The target, a lysozyme inhibitor LprI-like N-terminal domain-containing protein from Pacificitalea manganoxidans: MTTLAGLGLVWESAAFAQDLIFDPAPVEACLAEGASDPRQCIGLAAAACMEAIPGGTTTVGMGGCADRELSYWDARLNRAYGALRPHMAQMDTGNAIPGRDLPSAEIALRDMQRAWIGFRDARCAYDAAQYGGGTGANPAFLTCMMQETGEQALALEADLVR

The starting design, a 94-residue minibinder: DKVRELLEEIREARRLFRKAREDPKYREEFFARFEKFLRRLDKELGDDREFRRALWFARRMFRAYKKNGGGLSDEMEEVFKKLERRLERELERQ

A model of the two together, with the target as the first chain:
Amino acid sequence: MTTLAGLGLVWESAAFAQDLIFDPAPVEACLAEGASDPRQCIGLAAAACMEAIPGGTTTVGMGGCADRELSYWDARLNRAYGALRPHMAQMDTGNAIPGRDLPSAEIALRDMQRAWIGFRDARCAYDAAQYGGGTGANPAFLTCMMQETGEQALALEADLVR
Amino acid sequence: DKVRELLEEIREARRLFRKAREDPKYREEFFARFEKFLRRLDKELGDDREFRRALWFARRMFRAYKKNGGGLSDEMEEVFKKLERRLERELERQ
């Protein structure tokens, strides 16, 4: 009746093709060089993706490639945030003074990240709206999202090293 | 004055872009002029976060425009509008 075993081979092929198309190496190589401003490295994998994808639909390709690098930075951001939380909690314990109600670094980190998500989404919607209803609006939104998320990831990663 | 000069340069590039939309023999001249503008924008204002981002997107859209034989003319027009607005705002702040 059903041949789900055959469909499993199709699923594996799709995952391989997806990994082959997007490669974060251009970003990682740029960061490894130790540029004075690592924000310059954001967008390099998306740009390489745009050059590698065959086809004539360039605004779609721009959006798709930016979205893939956005996912790369989102993963880095989530790892950095997850690592910072216990670090900030330990800092709060170390800074505690009996009888004093001191600011919490862990709560401030959480509140900052929540506010940043709202700002990013609103900022990028504003950037995209300036393109009206044209085909440039979607790639403009995703490019802004990629750039904002990359900068936040780098900022939180720098806080970990400090 | 650097910002005023950049604004004059993008306005000139935009005029040439519109000429190239109507007559393909002006496309290479437009390409050269806009490439020169983008390099100067990068040199003078590329450290500014907002101009760096606008520059990155403009370069990608411009490359797409060149590859599609002008099929993205409306999208290029929006790039010009956004860059001009940013330069105008920067000039007002100075």
């Amino acid at each position: 009746m059903t041949t789900l075993a055959g469909l499993g081979l199709v699923w594996e092929s799709a995952a391989f093709a997806q990994d082959l198309i997007f490669d974060p190496a251009p970003v990682e190589a740029c960061l490894a060089e130790g540029a004075s401003d690592p924000r310059q490295c954001i967008g390099l994998a998306a740009a390489a993706c745009m050059e590698a994808i065959p086809g004539g639909t360039t605004t779609v390709g721009m959006g798709g490639c930016a979205d893939r690098e956005l996912s790369y930075w989102d993963a880095r951001l989530n790892r950095a945030y997850g690592a910072l939380r216990p670090h900030m909690a330990q800092m709060d314990t170390g800074n505690a003074i009996p009888g004093r109600d001191l600011p919490s670094a862990e709560i401030a980190l959480r509140d900052m990240q929540r506010a940043w998500i709202g700002f990013r989404d609103a900022r990028c919607a504003y950037d995209a709206a300036q393109y009206g209803g044209g085909t440039g609006a979607n790639p403009a939104f995703l490019t802004c999202m990629m750039q904002e998320t990359g900068e936040q990831a780098l900022a939180l990663e720098a806080d970990l090293v400090r | 004055d650097k910002v005023r000069e950049l604004l004059e340069e993008i306005r000139e590039a935009r005029r040439l872009f519109r000429k190239a939309r109507e007559d393909p023999k002006y496309r290479e001249e437009f390409f050269a002029r806009f490439e020169k503008f983008l390099r100067r924008l990068d040199k003078e204002l590329g450290d500014d976060r907002e101009f760096r981002r606008a520059l990155w997107f403009a370069r990608r859209m411009f490359r797409a425009y060149k590859k599609n034989g002008g099929g993205l003319s409306d999208e290029m027009e929006e790039v010009f509008k956004k860059l001009e607005r940013r330069l105008e705002r920067e000039l007002e702040r100075q």

The site spanned several target helices and adjoining loops, mixing nonpolar residues such as M50, M62 and P139 with acidic E51, D127, E148 and E151. The binder met it with helices 3 and 4. All structures here were modeled, so every effect on binding is a prediction rather than a measurement. Each variant was compared with the baseline, the best design up to that point. Swaps always refer to binder positions.

## Variant 1: positions 68, 72, 78

Swapping N to E at position 68, L to F at 72 and E to D at 78 was predicted to be severely damaging. The binder's N68 and L72 had only grazed target T58 and T59, while its E78 rested against target Y131. No reliable complex emerged to show which swap was responsible.

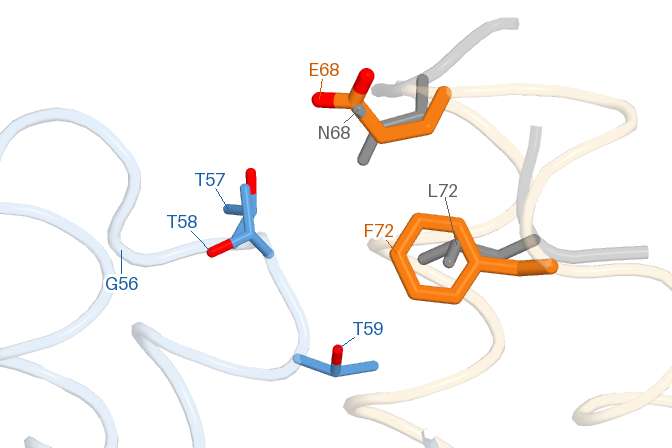
L to F at 72 and N to E at 68 near target T57, T58 and T59, with old side chains gray, new ones orange and target residues blue. Dashes in these pictures mark polar contacts in a single prediction; the text follows the consensus of the predictions, so the two can differ.

## Variant 2: position 78

E to Q at position 78 was predicted to be beneficial. Glutamine kept the contact with target Y131 and added a hydrogen bond to its backbone. An amide can donate to a backbone carbonyl, which a charged carboxylate cannot, and that probably explains the gain. This became the baseline.

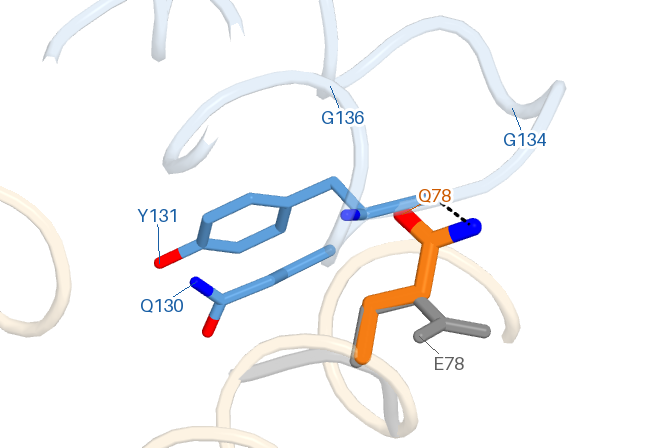
E to Q at 78 beside target Q130, Y131 and G134.

## Variant 3: positions 50, 75, 82

Together, E to K at position 50, E to K at 75 and K to P at 82 were predicted to be highly deleterious, and the binder's placement became uncertain. The old residues had formed salt bridges to target R123 and D127 and hydrogen bonds to target T135. Charge reversal or a proline within helix 4 could each have contributed.

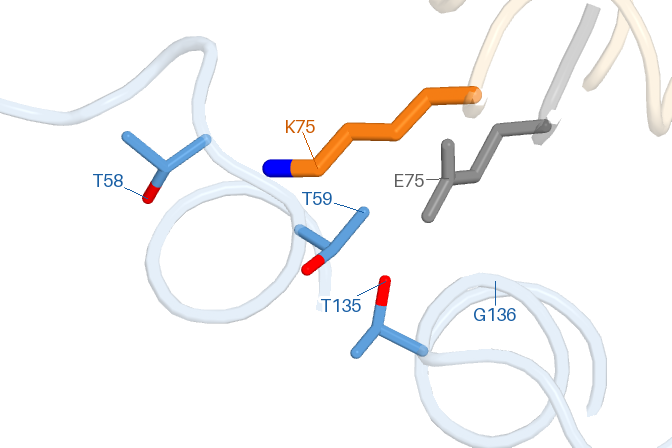
E to K at 75 near target T59 and T135.

## Variant 4: positions 57, 60, 64

F to V at position 57, R to V at 60 and A to Q at 64 were predicted to be very damaging. The binder's F57 had nestled among target M62, Y131, P139, A140 and T143, and its R60 lay along target A47 and M50. Valines may have been too short to cover these surfaces, though no dependable pose confirmed it.

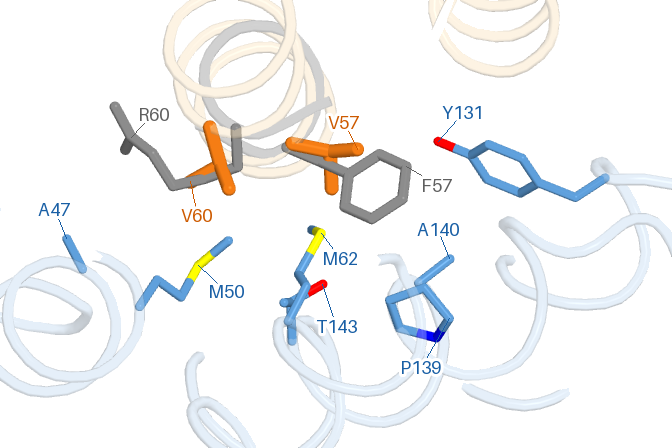
F to V at 57 and R to V at 60 with target M50, Y131 and P139.

## Variant 5: positions 57, 67, 82

The combination of F to Y at position 57, K to R at 67 and K to R at 82 was predicted to be strongly deleterious. Tyrosine lost target T143 but hydrogen-bonded to the G136 backbone, and the arginines added polar contacts with target E51 and Q130. These contacts did not readily explain the drop, although burying a hydroxyl can be costly.

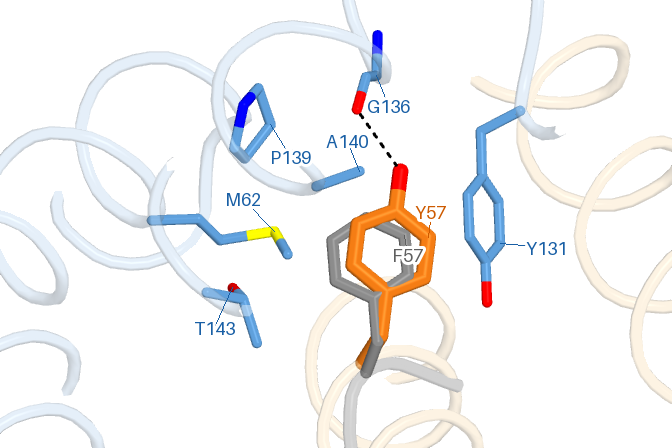
F to Y at 57 among target Y131, G136, P139 and T143.

## Variant 6: positions 53, 78, 85

Changing R to N at position 53, Q to L at 78 and R to T at 85 was predicted to be severely damaging, with no credible docking. Asparagine could not replace the arginine's salt bridges to target E148 and E151, nor leucine the glutamine's bond to the target Y131 backbone. Their separate effects stayed unknown.

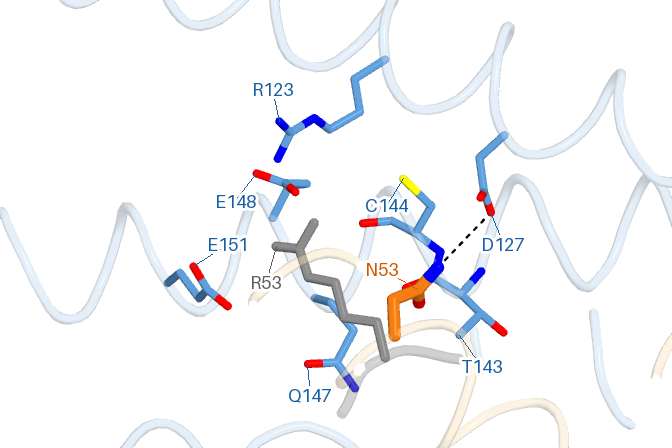
R to N at 53 near target R123, Q147, E148 and E151.

## Variant 7: position 60

On its own, R to Q at position 60 was predicted to be deleterious. Arginine had covered target A47 and M50, whereas glutamine touched M50 and M62, and the binder's W56 lost hold of target M50. The arginine had formed no salt bridge, so its long hydrocarbon stem was probably what mattered.

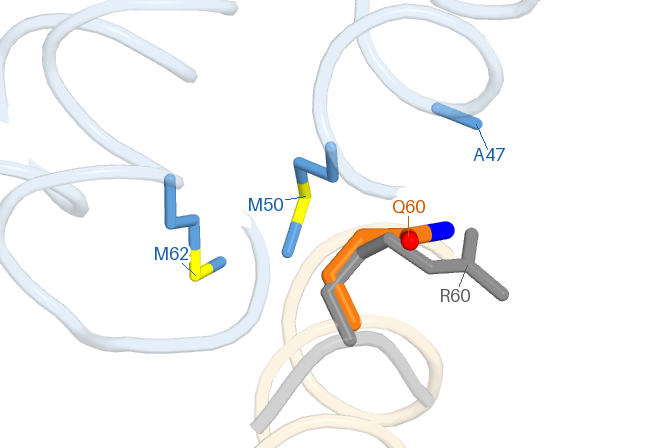
R to Q at 60 with target A47, M50 and M62.

## Variant 8: positions 67, 75, 85

K to L at position 67, E to I at 75 and R to K at 85 were predicted to be highly damaging as a set. The binder's K67 had leaned on target T57, and its E75 had hydrogen-bonded to target T135. The model could not place this variant convincingly, leaving the cause open.

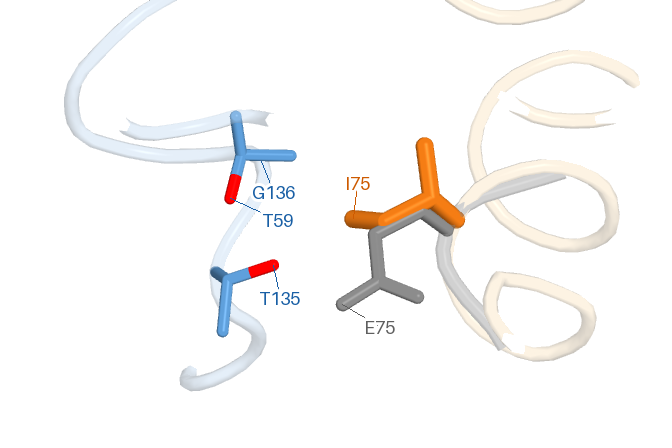
E to I at 75 near target T59 and T135, with the variant overlaid on the earlier design's pose.

## Variant 9: positions 25, 53, 73

Swapping K to R at position 25, R to I at 53 and S to A at 73 was predicted to be advantageous. Only position 53 steadily touched the target. Isoleucine gave up salt bridges to target E148 and E151 but settled against C144 and Q147, and removed a positive charge near target R123. That trade plausibly helped, though it was not isolated. All three swaps entered the baseline.

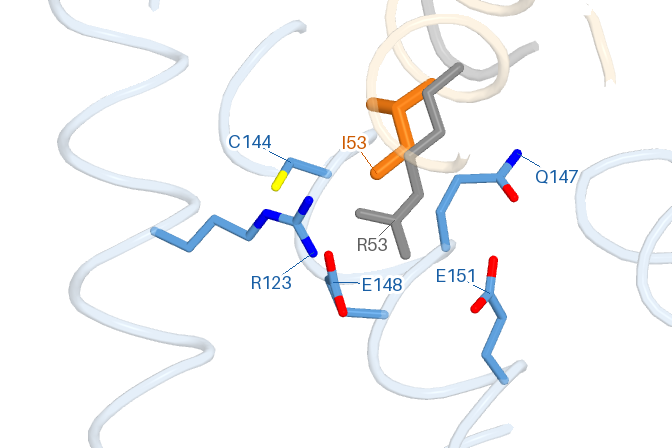
R to I at 53 beside target R123, C144 and Q147.

## Variant 10: positions 57, 75, 82

With F to Q at position 57, E to D at 75 and K to N at 82, the effect was predicted to be strongly deleterious. No trustworthy pose remained. The swaps removed the aromatic ring next to target P139, shortened the side chain reaching target T135 and took away the charge paired with target D127.

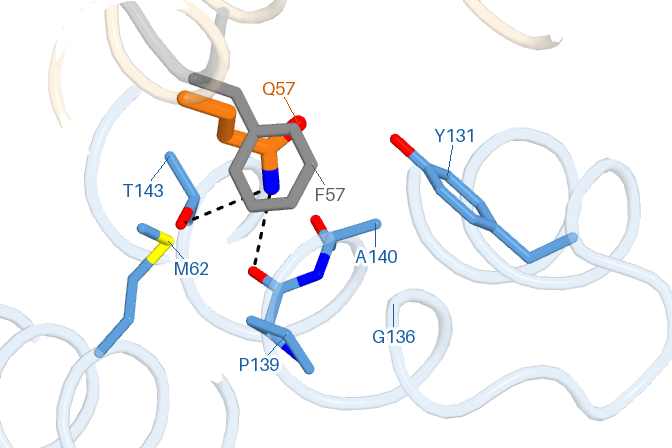
F to Q at 57 among target Y131, P139, A140 and T143.

## Variant 11: position 68

N to E at position 68, this time alone, was predicted to be damaging. Asparagine had hydrogen-bonded to the backbone of target T57. Glutamate still bonded to that residue but lost the backbone contact, suggesting that this loop suited a neutral hydrogen-bond donor better than an acid.

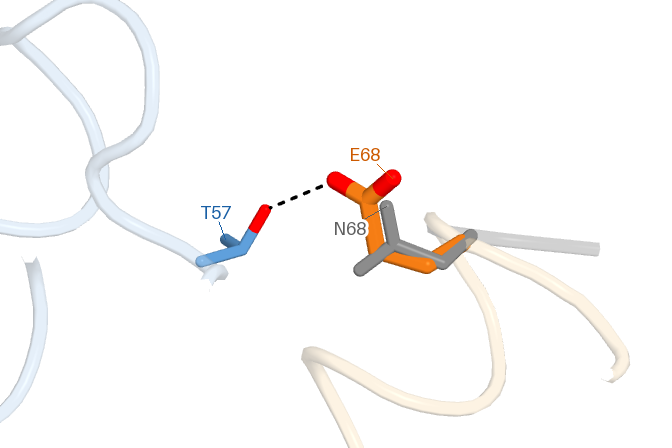
N to E at 68 beside target T57.

## Variant 12: positions 49, 57, 68

R to K at position 49, F to V at 57 and N to Q at 68 were predicted to be very deleterious, and the binding geometry was unresolved. Lysine kept the charge that had paired with target E148 and E151, and glutamine kept the amide that had met target T57. The lost ring, shared with variant 4, was therefore the likeliest cause.

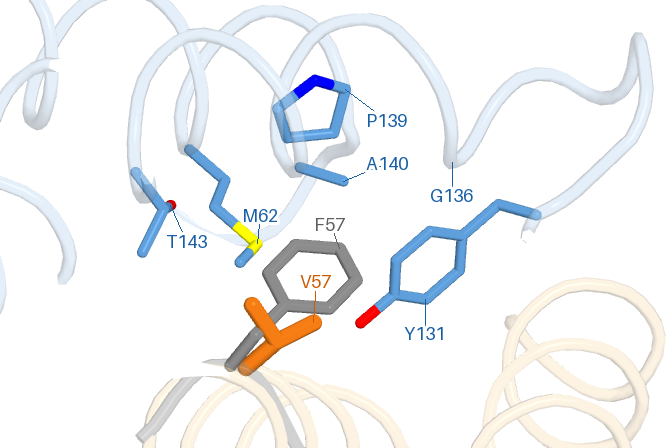
F to V at 57 with target Y131, P139, A140 and T143.

## Variant 13: position 52

R to H at position 52 was predicted to be deleterious. Arginine had sat near the similarly charged target R39, while histidine only brushed target R39, Q40 and Q147. Easing that apparent repulsion did not help, and the contacts gave no clear reason.

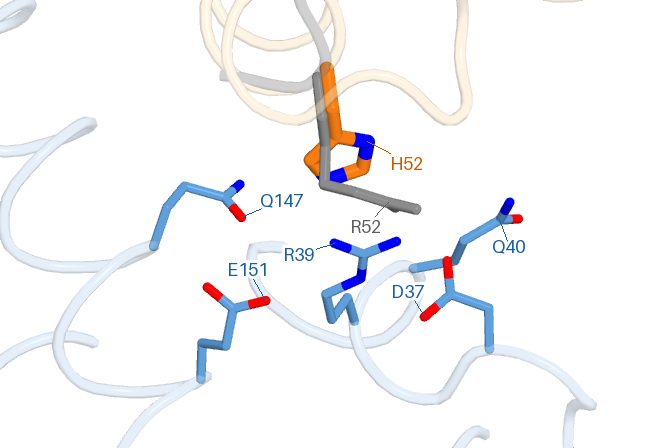
R to H at 52 near target R39, Q40 and Q147.

## Variant 14: positions 56, 60, 75

Combining W to E at position 56, R to K at 60 and E to I at 75 was predicted to be severely damaging. Tryptophan had spread across target G43, A46, M50, T143 and M146. A charge on that largely nonpolar patch was probably costly, but the model offered no firm complex to inspect.

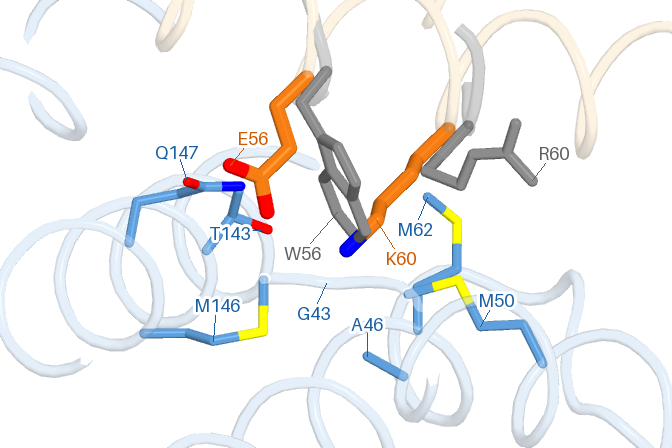
W to E at 56 and R to K at 60 near target G43, M50 and M146, with the variant overlaid on the earlier design's pose.

## Variant 15: positions 50, 63, 86

E to D at position 50, R to K at 63 and R to M at 86 were predicted to be beneficial. Aspartate formed a salt bridge with target R123, which the baseline's glutamate had scarcely reached. Lysine preserved the bridge to target E51, and position 86 had no lasting contact before or after. The R123 pairing may have helped, and all three swaps were kept.

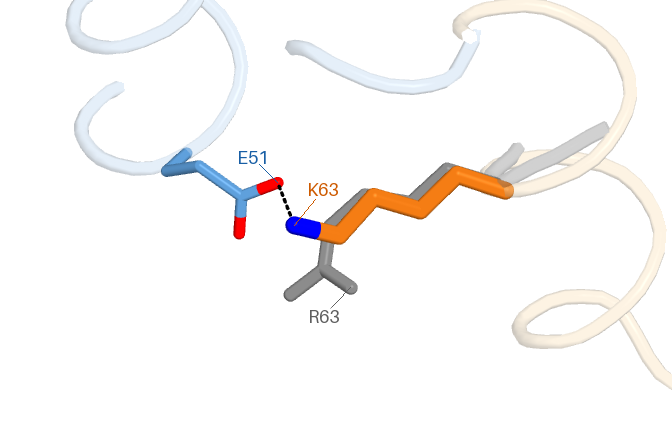
R to K at 63 beside target E51.

## Variant 16: positions 49, 72, 75

Swapping R to N at position 49, L to I at 72 and E to A at 75 was predicted to be advantageous. Asparagine traded salt bridges to target E148 and E151 for hydrogen bonds to R39 and E151, removing another positive charge near target R123. Isoleucine fitted against target T58 and T59. Alanine surrendered the bond to target T135, but the binder's Q78 now reached that residue's backbone. The swaps were carried forward together, their shares unknown.

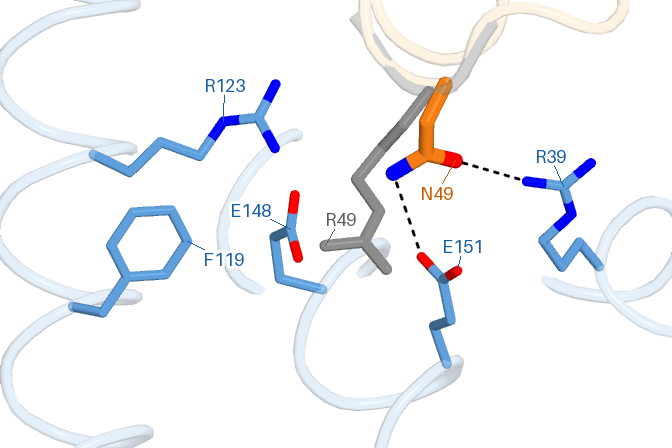
R to N at 49 near target R39, R123 and E151.

## The resulting design

Variant 16 was the best overall, predicted to bind far better than the start and modeled with a confident interface.

Its sequence: DKVRELLEEIREARRLFRKAREDPRYREEFFARFEKFLRRLDKELGDDNDFRIALWFARRMFKAYKKNGGGIADAMEQVFKKLERMLERELERQ

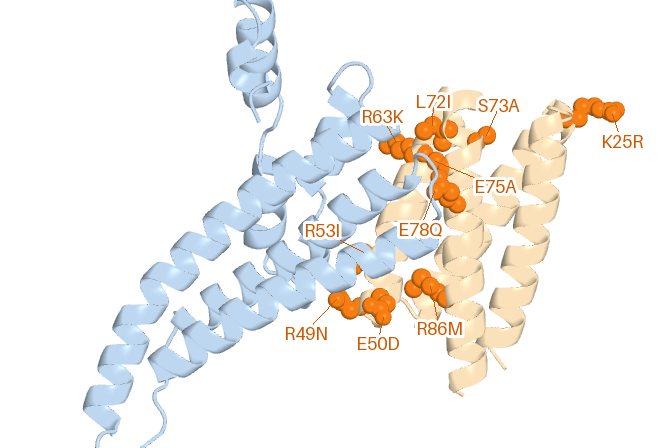
The whole final complex, with the target pale blue, the binder pale orange and side chains that differ from the start as orange spheres.

## What this target wants

The predictions favored an aromatic center on binder helix 3, with W56 over target G43, M50 and M146, F57 against target Y131, P139 and A140, and the long R60 beside them. Every variant replacing either ring fared far worse, though always alongside other swaps.

At the target's loops, single swaps favored neutral amides that could bond to backbone: binder Q78 at target Y131 and binder N68 at target T57. They also favored arginine over histidine at binder position 52.

Combined swaps gave looser support for neutral N49 and I53, branched I72 and small A75 on the binder. Its D50, K63, K67 and K82 supplied complementary charges for target R123, E51 and D127.

The modeled results argued against shrinking the aromatics or making them polar, shortening binder position 60, placing acids at binder positions 68 or 78, and crowding positive charge around target R123.